# Side-chain changes in a minibinder against an MmcQ/YjbR family protein

The target was a putative DNA-binding protein of the MmcQ/YjbR family from Pseudomonadota, or possibly one domain of it. Its binding site combined strands and loops bearing hydrophobic, aromatic and basic side chains.

Target sequence: MDLQQTQRFCAGLPGATVTEWGEPANLLAYFVGGKRFAHFKTSAPERWRFSFKVAPERFLELTDQPGIKPARWLGRYRWITVVDVCAMPDEELQSLIRWSYRAALATLSRARQREIAGTTTTPANQPARVKKRQVSPR

Starting 64-residue minibinder: QNVIDNAQETQETKDLMVAVFLLLIDGEYDHAKEVLDEAVREGVPISRRTLNMYESYIAAHKAQ

Computed backbone of the complex, before any changes:
């Protein structure tokens, strides 16, 4: 996936919202139920490097790959940074993002998880359209 | 190294502050404290004023 495709994929996950901060943070971040599951850095240096959480058992093998490193200061919490989203196979990147999304979703109360799942009958968890839930409000 | 470089924030200090910010917006106050403590142990340049501000913010939110 290129940059725009990755952004659309993240924003299309059930209940996903997006927030951007300018200077000094310079972040474009994706949330589910107020829990962050991915973000881009939006300024130089390292503009458009993409970070998300991974399964603990996958952390070392992923960060040993070229173009993947522990997220700065957040690696101890199993966040990784992908230097170039275009360099990773689409299905692998999507699978890793979905894991991070599910991990964020799992931190919510069961009531919130059910509420979000109840609104997601059509979109990224389904092969279909997504017009009802995919993108955050505008 | 002069204090102006530290006050203008090295790239290492900027990366620390972004990481702490991200942990705070996640509500991970214990993790934010862990990262700050580790950074101090490693000698990352952060002003006492900034450190006190973050530690006070974290303590106030953990007490809730």
């Amino acid at each position: 996936m290129d940059l725009q495709q990755t952004q659309r994929f993240c924003a299309g996950l059930p209940g996903a919202t997006v927030t951007e901060w300018g200077e000094p943070a310079n972040l474009l971040a994706y949330f589910v139920g107020g829990k962050r599951f991915a973000h881009f850095k939006t300024s130089a240096p390292e503009r458009w490097r993409f970070s998300f959480k991974v399964a603990p058992e996958r952390f070392l093998e992923l960060t040993d790959q070229p173009g993947i490193k522990p997220a700065r200061w957040l690696g101890r919490y199993r966040w990784i940074t992908v230097v170039d989203v275009c360099a990773m196979p689409d299905e692998e990147l999507q699978s890793l993002i979905r894991w991070s999304y599910r991990a964020a979703l799992a931190t919510l109360s069961r009531a919130r998880q059910r509420e979000i799942a109840g609104t997601t009958t059509t979109p990224a968890n389904q092969p279909a359209r997504v017009k009802k839930r995919q993108v955050s409000p505008r | 190294q002069n204090v102006i470089d530290n006050a203008q924030e090295t790239q290492e200090t900027k990366d620390l502050m972004v990481a702490v910010f991200l942990l705070l917006i996640d509500g991970e106050y214990d993790h934010a404290k862990e990262v700050l403590d580790e950074a101090v142990r490693e000698g990352v340049p952060i002003s006492r004023r900034t450190l006190n501000m973050y530690e006070s913010y974290i303590a106030a939110h953990k007490a809730q």

The binder's first helix lay across target strand residues W21, L27, F31, R36 and H39, while its first and second helices both met the target loop carrying W73 and Y77. All structures and outcomes here were computed predictions, not measurements. Each mutant was made from, and compared with, the best binder so far, called the working design.

## 1. V35→I and V44→N

Binder V35, in helix 2, touched target W73 and Y77, and V44, in a binder loop, also touched W73. The mutant was neither a better nor a poorer predicted binder, so the working design stayed the same. I35 kept both partners and added target R76, while N44 made no lasting contact. Either both changes were tolerated or their effects cancelled.

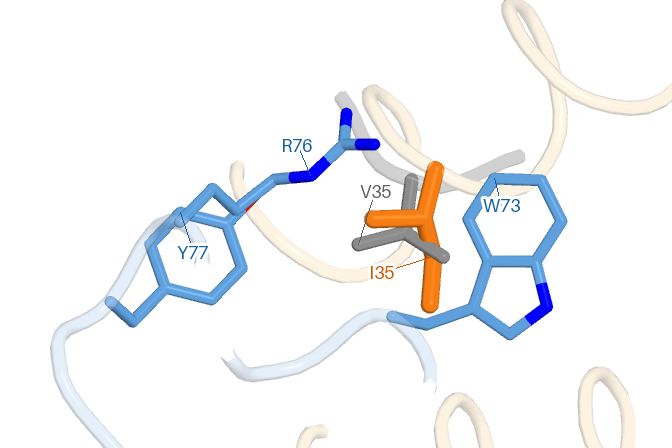
V35→I beside target W73, R76 and Y77, with the old side chain gray, the new one orange and target residues blue. Only one of the repeated predictions is pictured each time, with dashes for its possible hydrogen bonds; only those that persist from model to model count as bonds in the text.

## 2. L16→M and H31→K

Binder L16, in helix 1, rested on target W73; H31, in helix 2, lay against target Y77 and formed a backbone hydrogen bond to it. The result was a comparable predicted binder and was not kept. Both replacements preserved these contacts, although K31 approached the like-charged target K53. A backbone hydrogen bond needs no particular side chain, which may partly explain the tolerance.

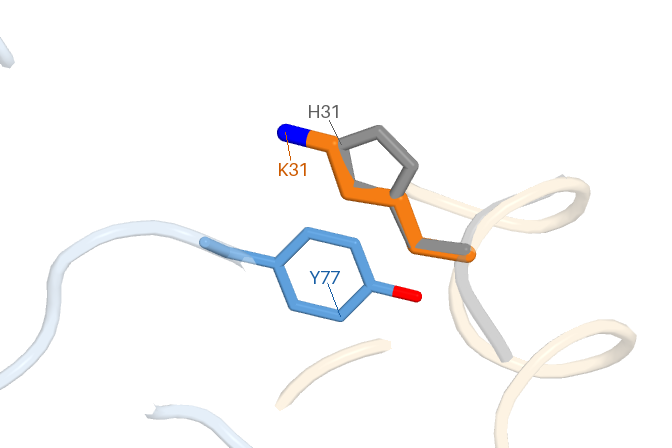
H31→K beside target Y77.

## 3. A19→Y and H31→D

Binder A19, in helix 1, sat against target W73 and L74, and binder H31 against target Y77. This mutant was a far poorer predicted binder and was discarded. It could not be placed reliably on the target. Tyrosine may have been too large for alanine's space, though the aspartate could also have contributed.

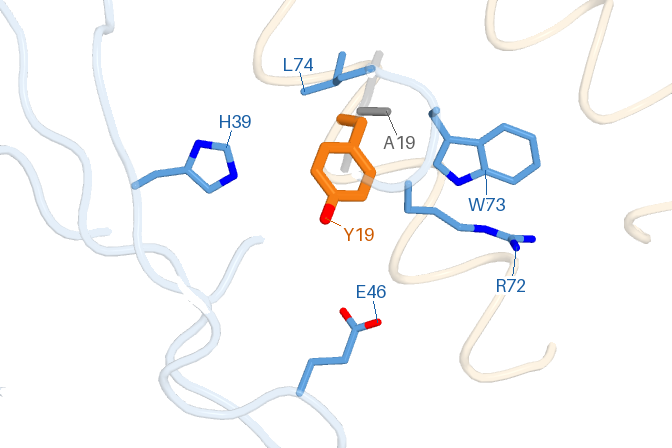
A19→Y with target H39, E46, R72, W73 and L74.

## 4. Q11→M and L16→Y

In binder helix 1, Q11 touched target P45 and L16 touched target W73. Changing both gave a much poorer predicted binder, which was dropped. M11 and Y16 kept the same partners, so the contacts did not explain the loss. Perhaps a rigid ring fitted beside W73 less easily than leucine or methionine.

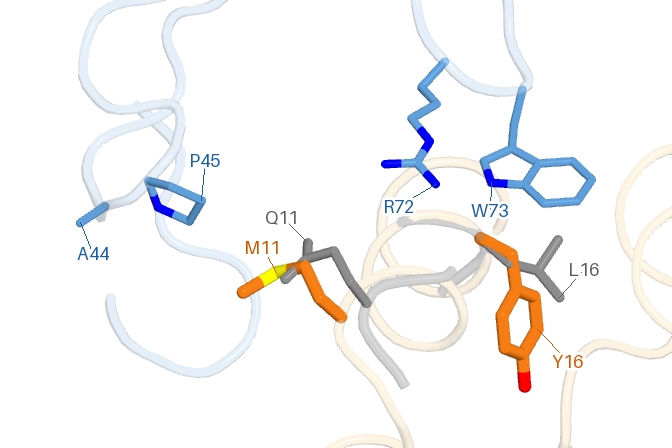
Q11→M and L16→Y with target A44, P45, R72 and W73.

## 5. L23→M and A39→M

Binder L23, in helix 1, met target L74 and Y77, while A39, in helix 2, met target W73. The pair made a far poorer predicted binder and was set aside. M23 retained its partners, but M39 had no steady hold on the target. Methionine may not have fitted where alanine did, although neither change was tested alone.

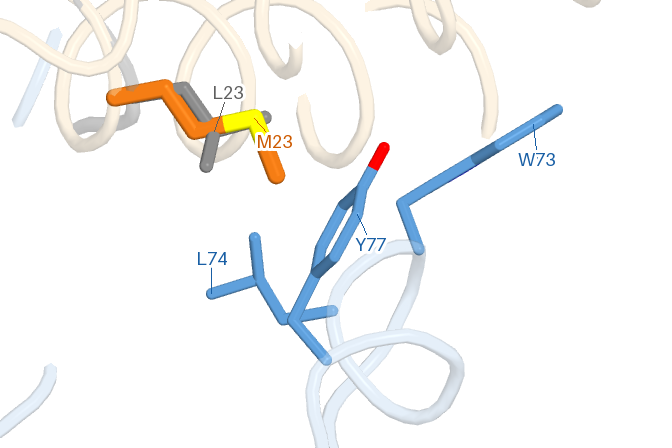
L23→M beside target W73, L74 and Y77.

## 6. L22→M and D26→L

In binder helix 1, L22 lay against target L27, R36 and H39, and D26 formed a salt bridge with target R36 and a backbone hydrogen bond to target K35. A far poorer predicted binder resulted, and it was rejected. No dependable arrangement of the complex emerged. Leucine cannot pair with arginine's charge, a plausible cost, but M22 may have shared the blame.

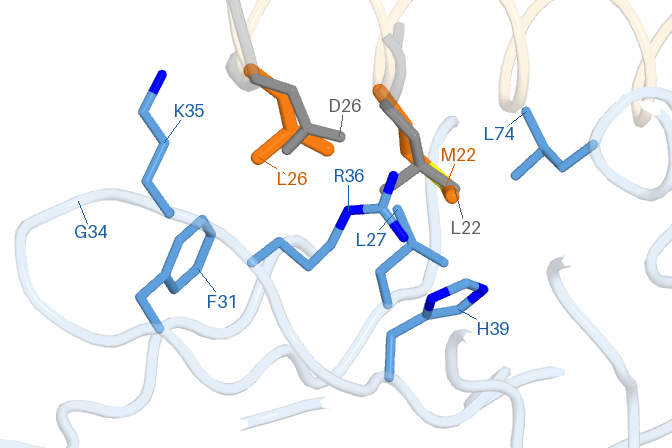
L22→M and D26→L, laid onto the earlier design's pose, with target L27, K35, R36 and H39.

## 7. M17→Y and V18→I

Binder M17, in helix 1, had no consistent target contact, and its neighbour V18 touched target L27. The mutant was a better predicted binder and became the working design. Y17 reached target loop residues P24 and A25, I18 stayed on L27, and binder R49 in helix 3 also met P24. Aromatic rings pack well against proline, so a wider interface was a likely reason, though the larger isoleucine may also have helped.

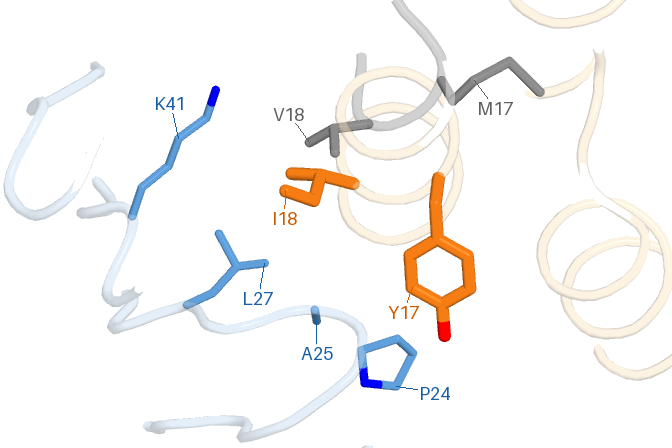
M17→Y and V18→I with target P24, A25, L27 and K41.

## 8. Q11→E and H31→E

Binder Q11 touched target P45, and binder H31 lay against target Y77. With both changed, the design was a much poorer predicted binder and was not retained. The glutamates kept those contacts, but binder D15 lost a salt bridge to target K41 and gained one to target R49, while binder Y17 left target P24. The added negative charge may have rearranged the pairing across the interface.

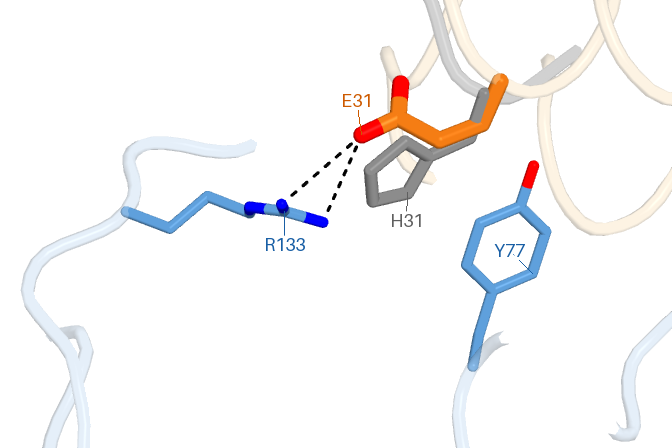
H31→E with target Y77 and R133.

## 9. I25→D and E34→L

Binder I25, in helix 1, covered target W21 and F31; E34, in helix 2, hydrogen-bonded to target Y77. The mutant was discarded as a far poorer predicted binder. Its position on the target was too uncertain to assign contacts. Aspartate would suit an aromatic patch badly, and leucine's side chain cannot hydrogen-bond, so either change could have been responsible.

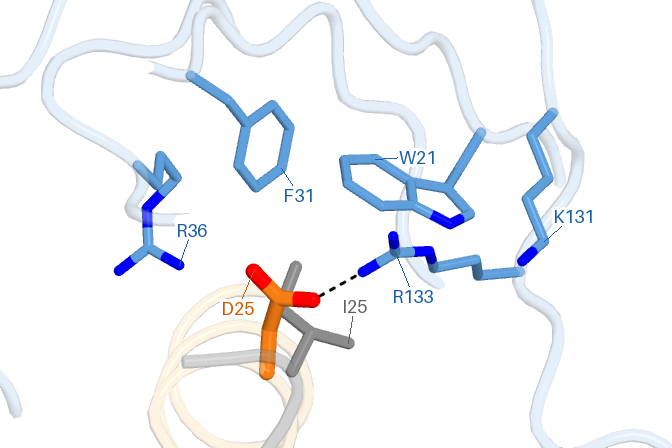
I25→D with target W21, F31 and R36.

## 10. L22→M and Y57→W

Binder L22 contacted target L27, R36 and H39, whereas Y57, in helix 3, had no regular target partner. Together the changes produced a far poorer predicted binder, and neither was kept. M22 held the same partners and W57 gained none, but binder Y17 lost target A25 and binder R49 lost target P24. Both mutants carrying M22 had fared badly, suggesting that leucine's branched shape mattered, though neither isolated it.

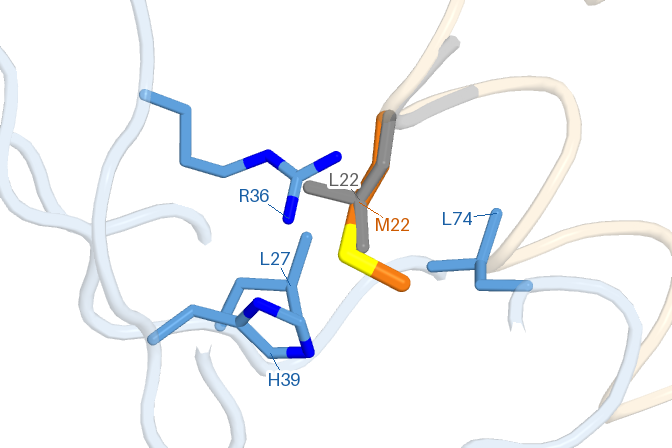
L22→M with target L27, R36, H39 and L74.

## 11. A19→G and E42→Q

Binder A19 nestled against target W73 and L74, while E42, in helix 2, only grazed W73. This was a poorer predicted binder, and the working design stood. Q42 met W73, but G19 merely brushed L74, the binder shifted, and its Y17 left target P24 and A25. Glycine removes a methyl group and tends to destabilize helices; either effect could have loosened the fit.

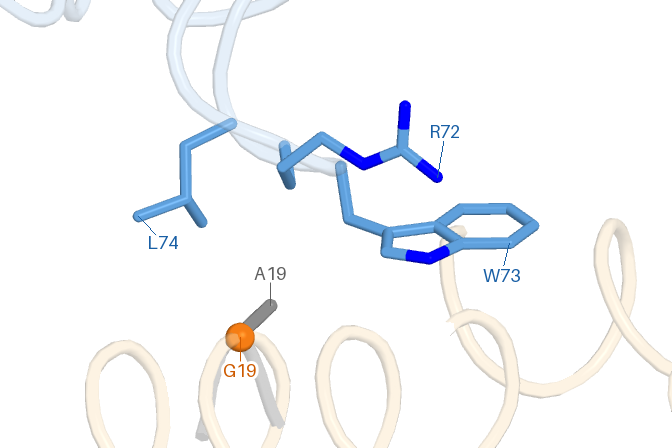
A19→G beside target R72, W73 and L74.

## 12. D26→E and V35→I

Binder D26 paired with target R36, and binder V35 touched target W73 and Y77. These conservative changes gave a far poorer predicted binder and were dropped. E26 kept the salt bridge and added a hydrogen bond to R36's backbone, and I35 kept its partners. However, binder Y17 lost target P24 and A25, and binder F21 also lost A25. Since I35 had appeared tolerable in mutant 1, the longer glutamate was the likelier cause, perhaps by displacing helix 1.

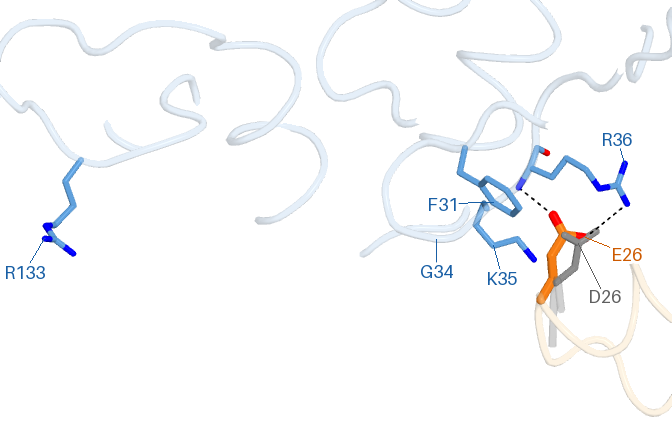
D26→E with target F31, K35 and R36.

## 13. Q11→E and E42→R

Binder Q11 rested on target P45, and binder E42 made only glancing contact with target W73. A better predicted binder emerged, and both changes entered the working design. E11 stayed on P45 and R42 settled against W73, although binder E38 lost a salt bridge to target R76. Arginine can lie favorably against a tryptophan ring, which may explain the gain, but E11's share was unknown. Its presence here did point to H31→E as the likelier liability in mutant 8.

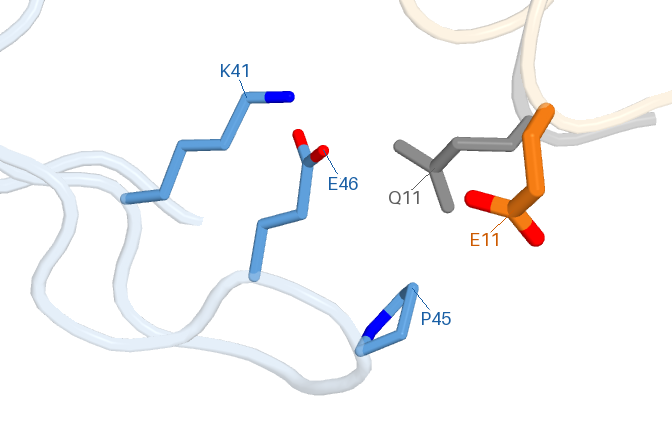
Q11→E with target K41, P45 and E46.

## 14. A19→K and A39→D

Binder A19 and A39 both touched target W73, and A19 also touched target L74. Replacing them yielded a far poorer predicted binder, which was rejected. The complex had no trustworthy modelled arrangement. Larger, charged side chains probably suited these close nonpolar contacts badly, consistent with the decline in every other mutant that replaced either alanine.

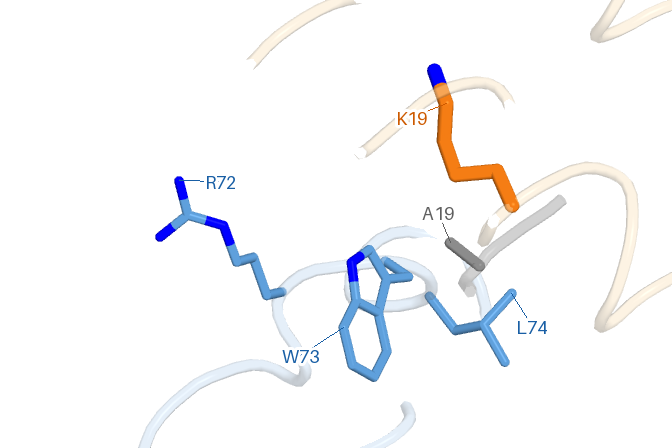
A19→K beside target R72, W73 and L74.

## 15. E11→Q and V35→Y

Binder E11 touched target P45, and binder V35 lay against target W73 and Y77. The mutant proved a much poorer predicted binder and was set aside. Q11 touched target P45 and E46, while Y35 lay against W73 and hydrogen-bonded to its backbone but lost Y77. The binder shifted, giving up its Y17 contacts and its H31 hydrogen bond. Tyrosine may have exceeded a space that accepted valine or isoleucine, though the reversion at position 11 could have contributed.

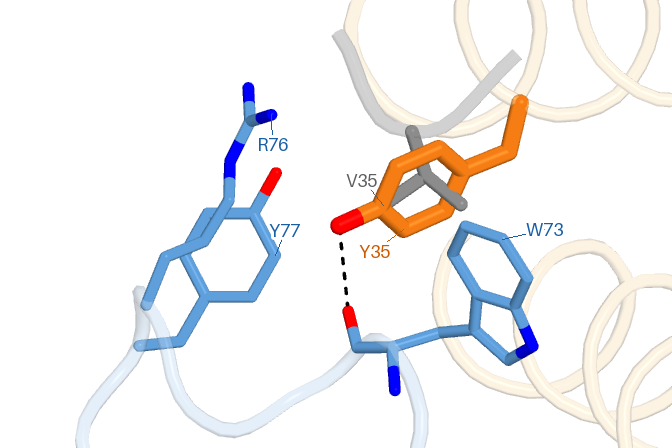
V35→Y beside target W73, R76 and Y77.

## 16. E11→Q and L22→A

Binder E11 met target P45, and binder L22 spanned target L27, R36 and H39. The outcome was a poorer predicted binder, so neither change was carried forward. Q11 gained a hydrogen bond to target E46, but A22 reached only R36. The binder moved, and its I18 lost target L27. Alanine probably left the strand surface underfilled, although its effect could not be separated from that of Q11.

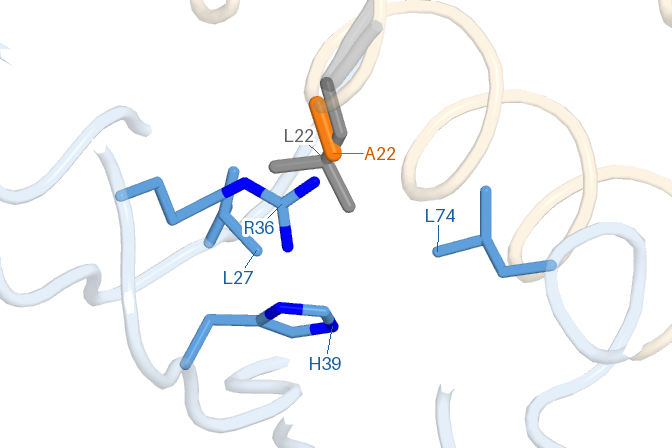
L22→A with target L27, R36, H39 and L74.

## The final design and what the target wants

The best design was mutant 13, which carried Q11→E, M17→Y, V18→I and E42→R. It was a far better predicted binder than the starting design, and its interface was modelled with confidence.

Final sequence: QNVIDNAQETEETKDLYIAVFLLLIDGEYDHAKEVLDEAVRRGVPISRRTLNMYESYIAAHKAQ

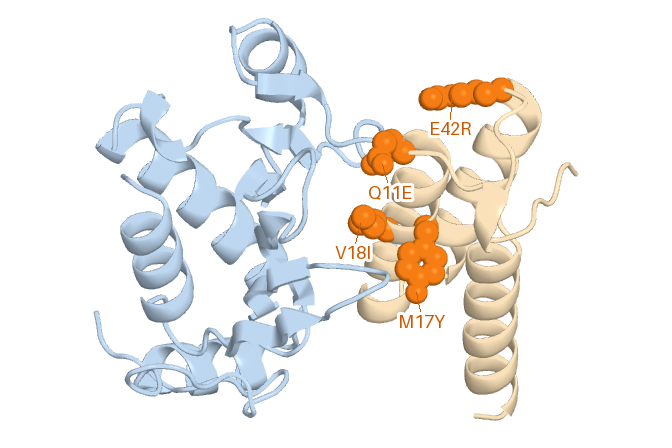
The final complex, with the target pale blue, the binder pale orange and side chains that differ from the start as orange spheres.

Because the changes came in pairs, preferences at single positions remain inferences. Along the target's strands, the predictions favored a hydrophobic face on binder helix 1: I18, F21, L22 and I25 against target W21, L27, F31 and H39, followed by the short acidic D26 paired with target R36. Binder Y17 extended this face to target P24 and A25, contacts that many poorer mutants lost in part or whole.

Around target W73, L74 and Y77, the predictions favored alanine at binder positions 19 and 39 and medium-sized aliphatic side chains at 16, 23 and 35. They also favored binder R42 against target W73, in combination with binder E11 beside target P45.

The predictions argued against tyrosine at binder positions 16, 19 or 35, charge at 19, 25 or 39, and acidic residues at 31. They likewise disfavored trimming A19 or L22, and even the mild-looking L22→M and D26→E appeared only in far poorer predicted binders. At this site, side-chain size and shape seemed to matter alongside chemical class.